Engineer: What is the target?

Analyst: Bacterial osmotically-inducible protein Y, possibly just one domain. The site spans a helix, the following loop and neighboring strands.

Engineer: The target sequence is: MRNSYRKWMIVMIMVTFMAGLMACQTPAGRSAGGVVDDSTITSKVKAKLFGDESLSGFAIDVDTFKGEVTLTGGVKTEADIQHATELAKQVEGVKNVNNFLKVKK

Our starting antibody Fv is: VH: EVQLVESGGGLVQPGGSLRLSCAASGFTYSKGITHWVRQAPGKGLEWVASINLGGDDTYYADSVKGRFTISADTSKNTAYLQMNSLRAEDTAVYYCARLDVVMEDLELTYYWGQGTLVTVSS VL: DIQMTQSPSSLSASVGDRVTITCRASQSFISDFAWYQQKPGKAPKLLIYSSSILASGVPSRFSGSRSGTDFTLTISSLQPEDFATYYCQQERRGLFTFGEGTKVEIK

Predicted starting complex, target first:
């Protein structure tokens, strides 16, 4: 059920976002400010994870929807799971972190 | 200021070996990931292999697994691609690219080298 | 196992035209998505990363967008220096995948 909800939510976001962009709209104060920041949040979360001494930032997938960050992939230790969440929360605009990281060998 | 310089390309016979180097200079942040990307004559870009600078995570395209080995020497800020059992279809310009992060602004920056030509021919 | 379908494979356009290039990825979750420009004999140049973020020094006529697994590069008003080949690129867990490229030619 959670995987279905996430796929449905991602599809709905992408459809809504594309429709807004296809209308060639960046009307003052409406669509750009409410949606565009998710790409910036994703990029900065990835940068923070990548720059960390203990994490392999490229082993972690990051996606963001309206400030909700989702982390998937693998880390080396259980402590790294919590550490990655703490780093992601430090990025401006992050409202919540959904951590699905697993320890890999 | 920032430079990536590939070297080690050349002409080699099928079944031969070459070792490519990607030397980095001018970077202010030492942690990064290095990619090798190749382009056969008249063709598109093809990813080959990646390594983080710590050397504990490596990734390979299926087309090169078992034949190529990526490695890094952080003391020399250099990544290497050891290419064994070379085939004619490995003929390409080999680029290195490095992702680096500017921690102050959390900006991701990609730098590319000029490429080094590898020709596998009898 | 990621596949990317880039379209069109080539197009002809005039200076001042609006150009749109599309990539479709085979997976529903995508960690990073980028657009590159390449001119003959030169290394690829990053234009867009994270689907829509303009790389440093890239003119504002370039923009990127995402809808689900569909990604679009737009050049709002084509300039003479924009005649080149464009590649989309996806990254997931250290694996890179490039699209086959779109050659933008003078009409």

Analyst: Numbering runs sequentially along each chain. All structures and outcomes here are computed predictions, not measurements.

Engineer: What happens with alanine in place of heavy-chain Gly54?

Analyst: Predicted binding is essentially unchanged. Neither residue holds a steady target contact, so the added methyl seems tolerated, though the pose shifts. The starting design remains the incumbent.

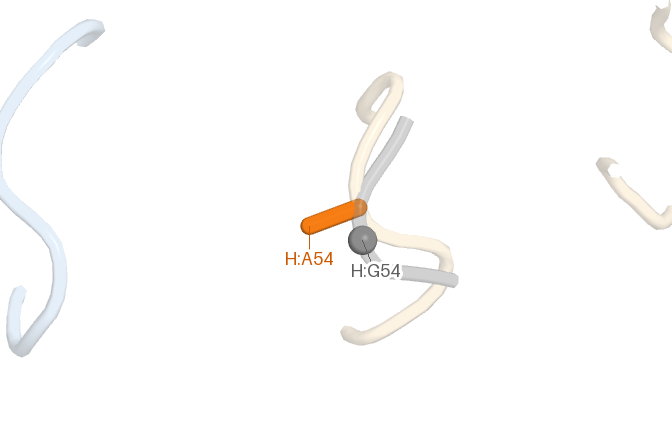
Alanine in place of heavy-chain Gly54, with no target residue near enough to draw; close-ups show old side chains gray, new ones orange and target residues blue. The close-ups each come from a single predicted structure, whose polar contacts are dashed; some don't hold up in repeat predictions, and the text doesn't count them.

Engineer: And threonine in place of heavy-chain Asp105, with light-chain glutamine in place of Arg93 and asparagine in place of Gly94?

Analyst: Computed binding goes up, and this variant becomes the incumbent. Thr105 keeps the backbone hydrogen bond to target Lys44. Gln93 trades a salt bridge with target Asp61 for a hydrogen bond, while Asn94 adds packing on target Ala59. Light-chain Ile30 and Ser31 also gain hydrogen bonds to the strand. That richer network may explain the gain, but no single change can take credit.

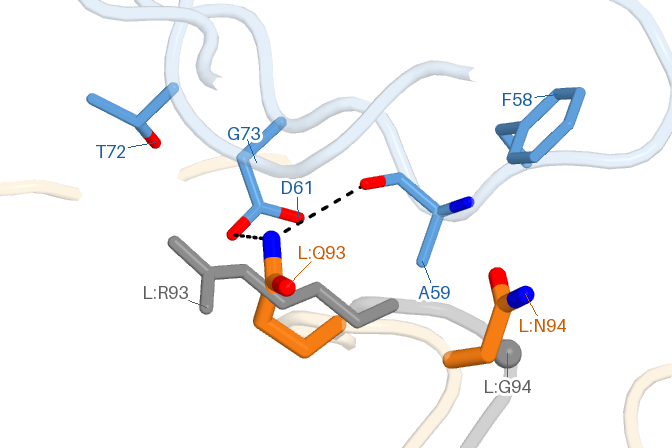
Light-chain glutamine in place of Arg93 and asparagine in place of Gly94, near target Phe58, Ala59 and Asp61.

Engineer: What about leucine in place of heavy-chain Val101, with light-chain proline in place of Ile30 and arginine in place of Gln93?

Analyst: It ranks about level, so the incumbent stays. Leu101 keeps target Phe50 but loses Ala47. Proline, lacking a backbone NH, drops the bond to target Asp63, and Arg93 retains only a salt bridge to Asp61. New heavy-chain contacts with target Gly57 may compensate.

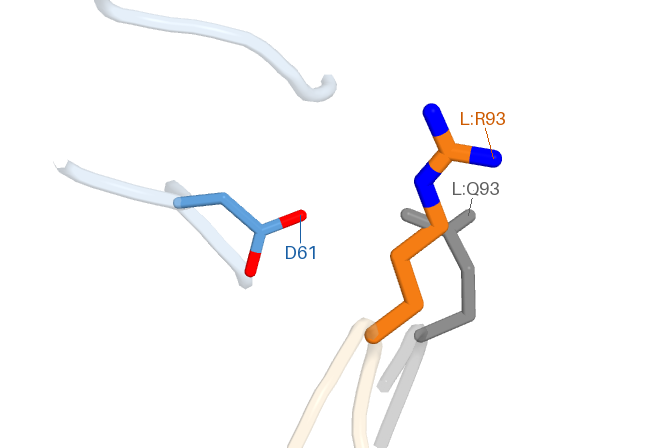
Arginine in place of light-chain Gln93, beside target Asp61.

Engineer: Suppose we put heavy-chain phenylalanine in place of Leu99 and isoleucine in place of Leu106, with arginine in place of light-chain Ile53?

Analyst: The calculation has no real preference, and nothing carries forward. Phe99 still packs on target Phe50, and Arg53 adds a hydrogen bond to target Thr40. Ile106, however, touches only target Lys44, where leucine also covered Ala47 and Lys48. Gains and losses may cancel.

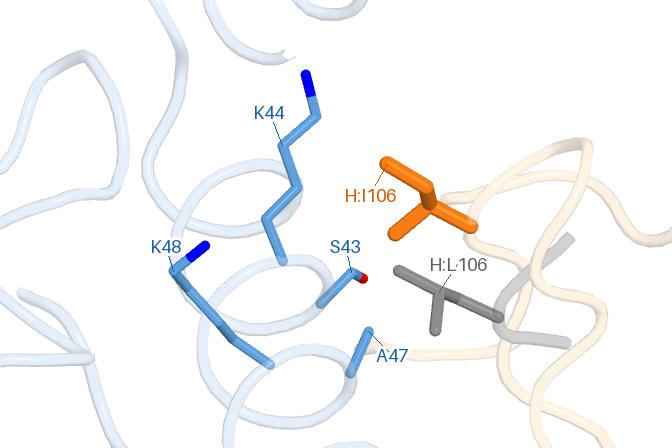
Isoleucine in place of heavy-chain Leu106, by target Ser43, Lys44, Ala47 and Lys48.

Engineer: How does valine in place of light-chain Ile53 fare?

Analyst: Computed binding holds steady, leaving the incumbent in place. The shorter side chain still rests on target Ser39. As the pose shifts, light-chain Tyr49 gains packing on target Ser43, while hydrogen bonds to target Ser39 and Asp63 disappear.

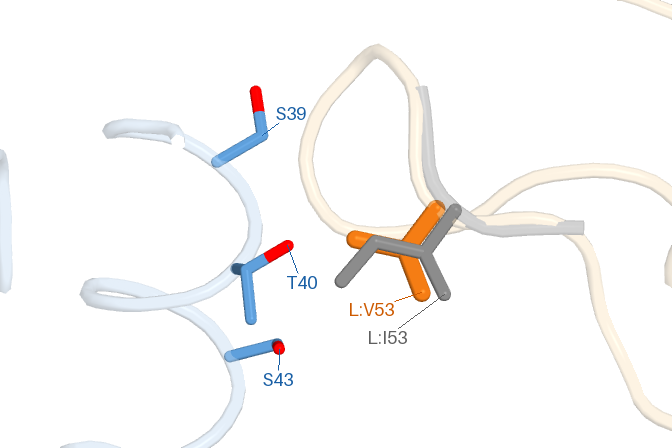
Valine in place of light-chain Ile53, near target Ser39, Thr40 and Ser43.

Engineer: And phenylalanine in place of heavy-chain Leu99 by itself?

Analyst: This variant is predicted to bind better and becomes the incumbent. Both residues, in CDR-H3, pack on target Phe50, but an aromatic ring plausibly offers it a broader surface. Heavy-chain Lys31 also gains contact with target Ser56. The earlier companion changes probably masked this benefit.

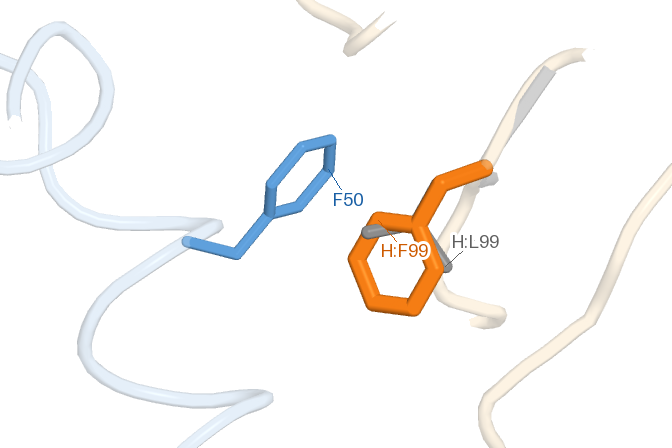
Phenylalanine in place of heavy-chain Leu99, beside target Phe50.

Engineer: What of heavy-chain leucine in place of Lys31 and alanine in place of Gly55, with aspartate in place of light-chain Ser31?

Analyst: Predicted binding is sharply reduced, and no reliable pose emerges. The incumbent's contacts suggest reasons. Leucine cannot reproduce lysine's salt bridge with target Glu53, and aspartate would put negative charge against target Asp61. Gly55 only grazed target Gly57. The blame cannot be divided.

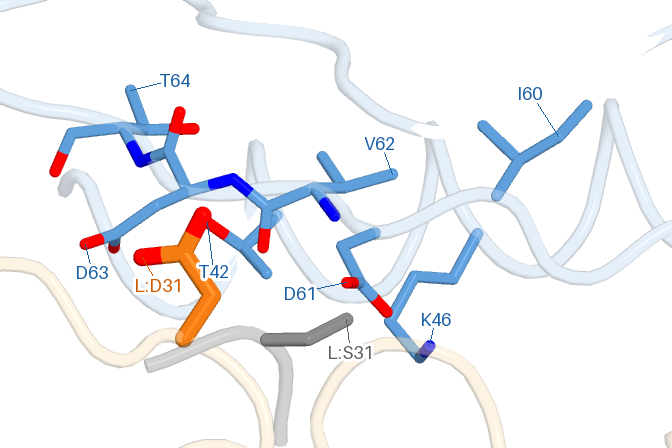
Aspartate in place of light-chain Ser31, overlaid on the earlier pose near target Lys46, Asp61 and Asp63.

Engineer: What does threonine in place of heavy-chain Gly54 do?

Analyst: Computed binding goes down. Glycine brushed target Gly57, threonine makes no lasting contact, and heavy-chain Lys31 loses target Ser56. Since alanine was tolerated earlier, the larger, branched side chain may disturb this CDR-H2 turn.

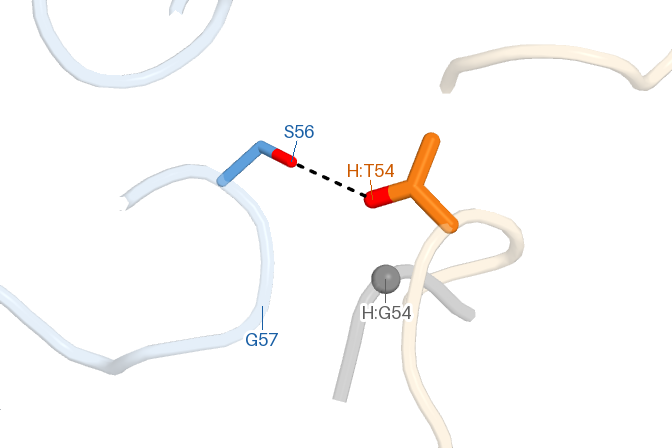
Threonine in place of heavy-chain Gly54, near target Ser56 and Gly57.

Engineer: Consider arginine in place of heavy-chain Lys31, with light-chain proline in place of Ile30 and arginine in place of Gln93.

Analyst: Predicted binding barely moves, so the incumbent stands. Arg31 loses the salt bridge to target Glu53 but reaches Phe50 and the Gly51 backbone. Pro30 gives up target Asp63, Arg93 keeps only a backbone bond to Asp61, and light-chain Phe29 loses its strand packing. New light-chain bonds to target Lys46 may offset this.

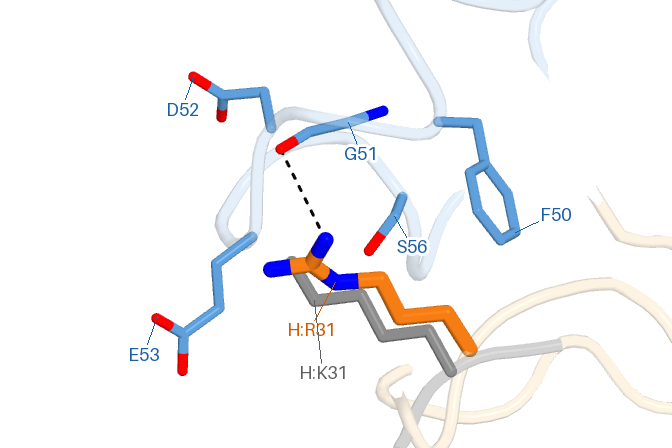
Arginine in place of heavy-chain Lys31, near target Phe50, Gly51, Glu53 and Ser56.

Engineer: How about heavy-chain valine in place of both Gly32 and Ile33, with threonine in place of light-chain Asn94?

Analyst: The calculation disfavors it. Val32 gains packing on target Phe50, and position 33 has no steady contact either way. Thr94 hardly reaches target Ala59, where asparagine packed. That loss may matter, or valine may strain a backbone suited to glycine.

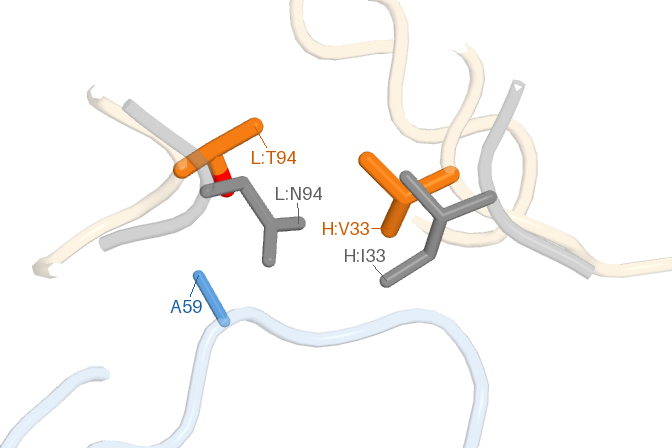
Threonine in place of light-chain Asn94 and valine in place of heavy-chain Ile33, with target Ala59.

Engineer: And light-chain glutamate in place of Asp32, phenylalanine in place of Ser50 and histidine in place of Ile53?

Analyst: That ranks far lower. The longer Glu32 forms a salt bridge with target Lys46 but approaches the like-charged Asp61. Phe50 packs along the target helix, losing serine's backbone bond to Ser39, while His53 contacts target Thr40 instead of Ser39. Repulsion and added bulk may drive the accompanying pose shift, in which light-chain Phe29 loses strand contacts.

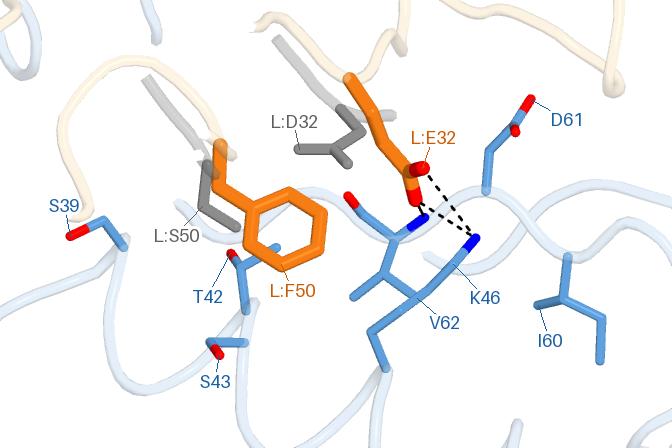
Light-chain phenylalanine in place of Ser50 and glutamate in place of Asp32, near target Ser39, Ser43, Lys46 and Asp61.

Engineer: What about arginine in place of heavy-chain Lys31, with light-chain alanine in place of Ser52 and valine in place of Ile53?

Analyst: Predicted binding is improved, making this the incumbent. Arg31 keeps the salt bridge to target Glu53 while packing on Phe50 and hydrogen-bonding to its backbone. Ala52 gives up a hydrogen bond to target Ser39, Val53 still packs there, and light-chain Tyr49 and Ser50 settle onto target Ser43. Arginine's reach and a snugger CDR-L2 could both contribute, though only valine has appeared alone, and it was neutral.

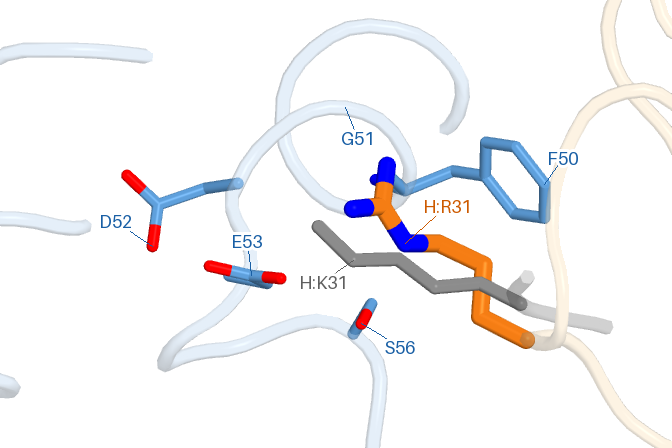
Arginine in place of heavy-chain Lys31, alongside target Phe50, Glu53 and Ser56.

Engineer: Suppose serine goes in place of both heavy-chain Tyr29 and Asn52, with alanine in place of light-chain Ser51?

Analyst: It is predicted to bind worse. The serines appear too short to preserve tyrosine's packing on target Phe50 and asparagine's on Gly57. Heavy-chain Gly55 also loses its backbone bond to that glycine. Light-chain position 51 only skims target Ser39 either way.

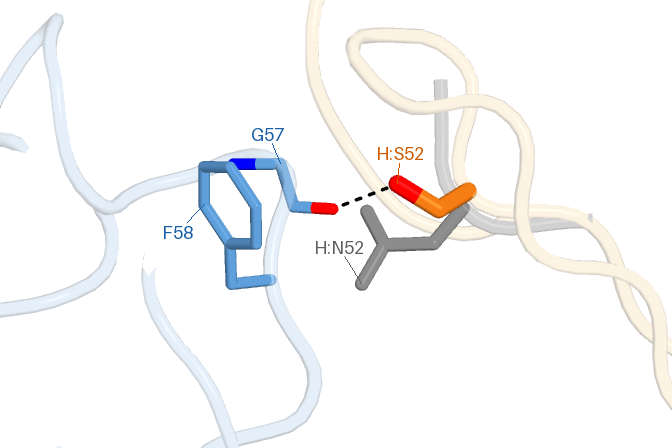
Serine in place of heavy-chain Asn52, near target Gly57 and Phe58.

Engineer: What happens with light-chain proline in place of Ser28, glycine in place of Ser50 and phenylalanine in place of Arg92?

Analyst: Computed binding drops steeply. Pro28 touches target Ile13, outside the main site, and Phe92 packs on target Asp61, a poor partner for a nonpolar ring. Gly50 keeps the backbone bond to target Ser39 but loses Ser43. The heavy chain also loses its bonds to target Gly57 and Lys104, so the damage may be distributed.

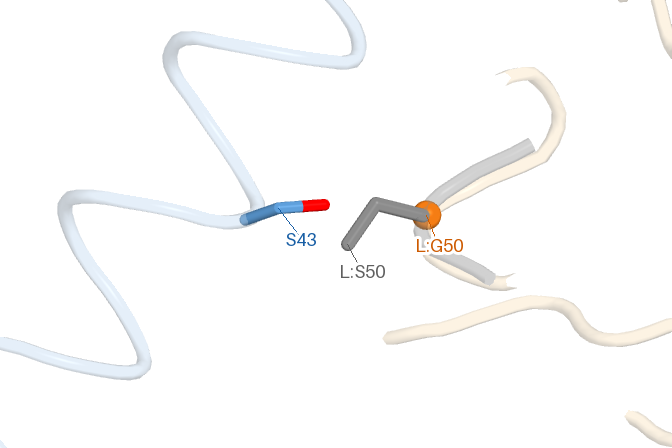
Glycine in place of light-chain Ser50, beside target Ser43.

Engineer: And light-chain alanine in place of Ser51, serine in place of Gln93 and glycine in place of Asn94?

Analyst: This variant ranks lower. Ala51 remains marginal at target Ser39. Ser93 keeps the hydrogen bonds to target Asp61 but loses packing there and the bond to Ala59's backbone, while Gly94 scarcely touches Ala59. Shortening CDR-L3's side chains probably leaves this patch underfilled.

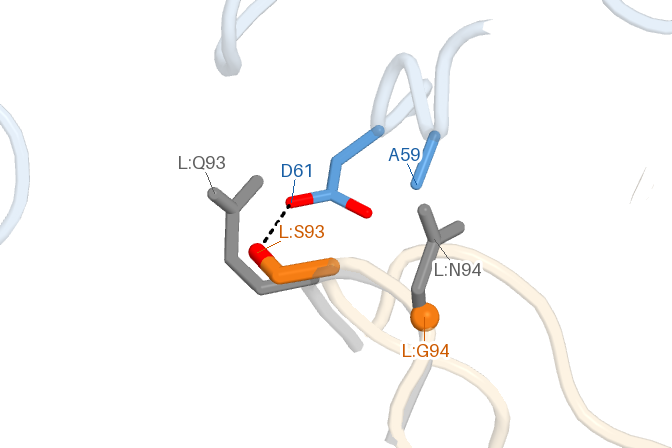
Light-chain serine in place of Gln93 and glycine in place of Asn94, near target Ala59 and Asp61.

Engineer: Which design is best overall?

Analyst: The incumbent carrying heavy-chain Arg31, Phe99 and Thr105, with light-chain Ala52, Val53, Gln93 and Asn94. It is predicted to bind far better than the start, with a confidently modelled interface.

Its sequence is: VH: EVQLVESGGGLVQPGGSLRLSCAASGFTYSRGITHWVRQAPGKGLEWVASINLGGDDTYYADSVKGRFTISADTSKNTAYLQMNSLRAEDTAVYYCARFDVVMETLELTYYWGQGTLVTVSS VL: DIQMTQSPSSLSASVGDRVTITCRASQSFISDFAWYQQKPGKAPKLLIYSSAVLASGVPSRFSGSRSGTDFTLTISSLQPEDFATYYCQQERQNLFTFGEGTKVEIK

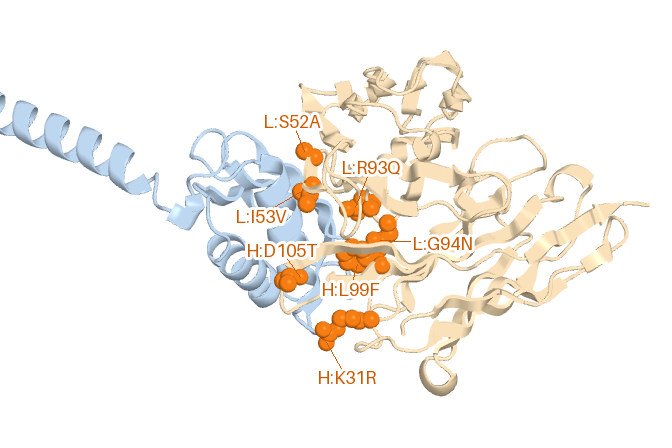
The final complex, with the target pale blue, the binder pale orange and changed side chains as orange spheres.

Engineer: So what does this target want from a binder?

Analyst: The predictions favor nonpolar cover for target Phe50 and Ala47, supplied by heavy-chain Tyr29, Val101, Met103, Leu106, Leu108 and an aromatic at 99, the only improvement isolated. They favor a long positive residue at heavy-chain 31 facing target Glu53, with Asn52 and Gly55 against target Gly57.

On the light chain, they favor neutral hydrogen-bonding residues, Ser31, Gln93 and Asn94, along target Ala59 to Val62, and compact residues at 50, 52 and 53 by target Ser39 and Ser43.

They disfavor threonine at heavy-chain 54. Less certainly, since those changes came in groups, they disfavor extra negative charge near target Asp61, bulk at light-chain 50, and trimming the side chains that cover target Phe50, Gly57 and Ala59.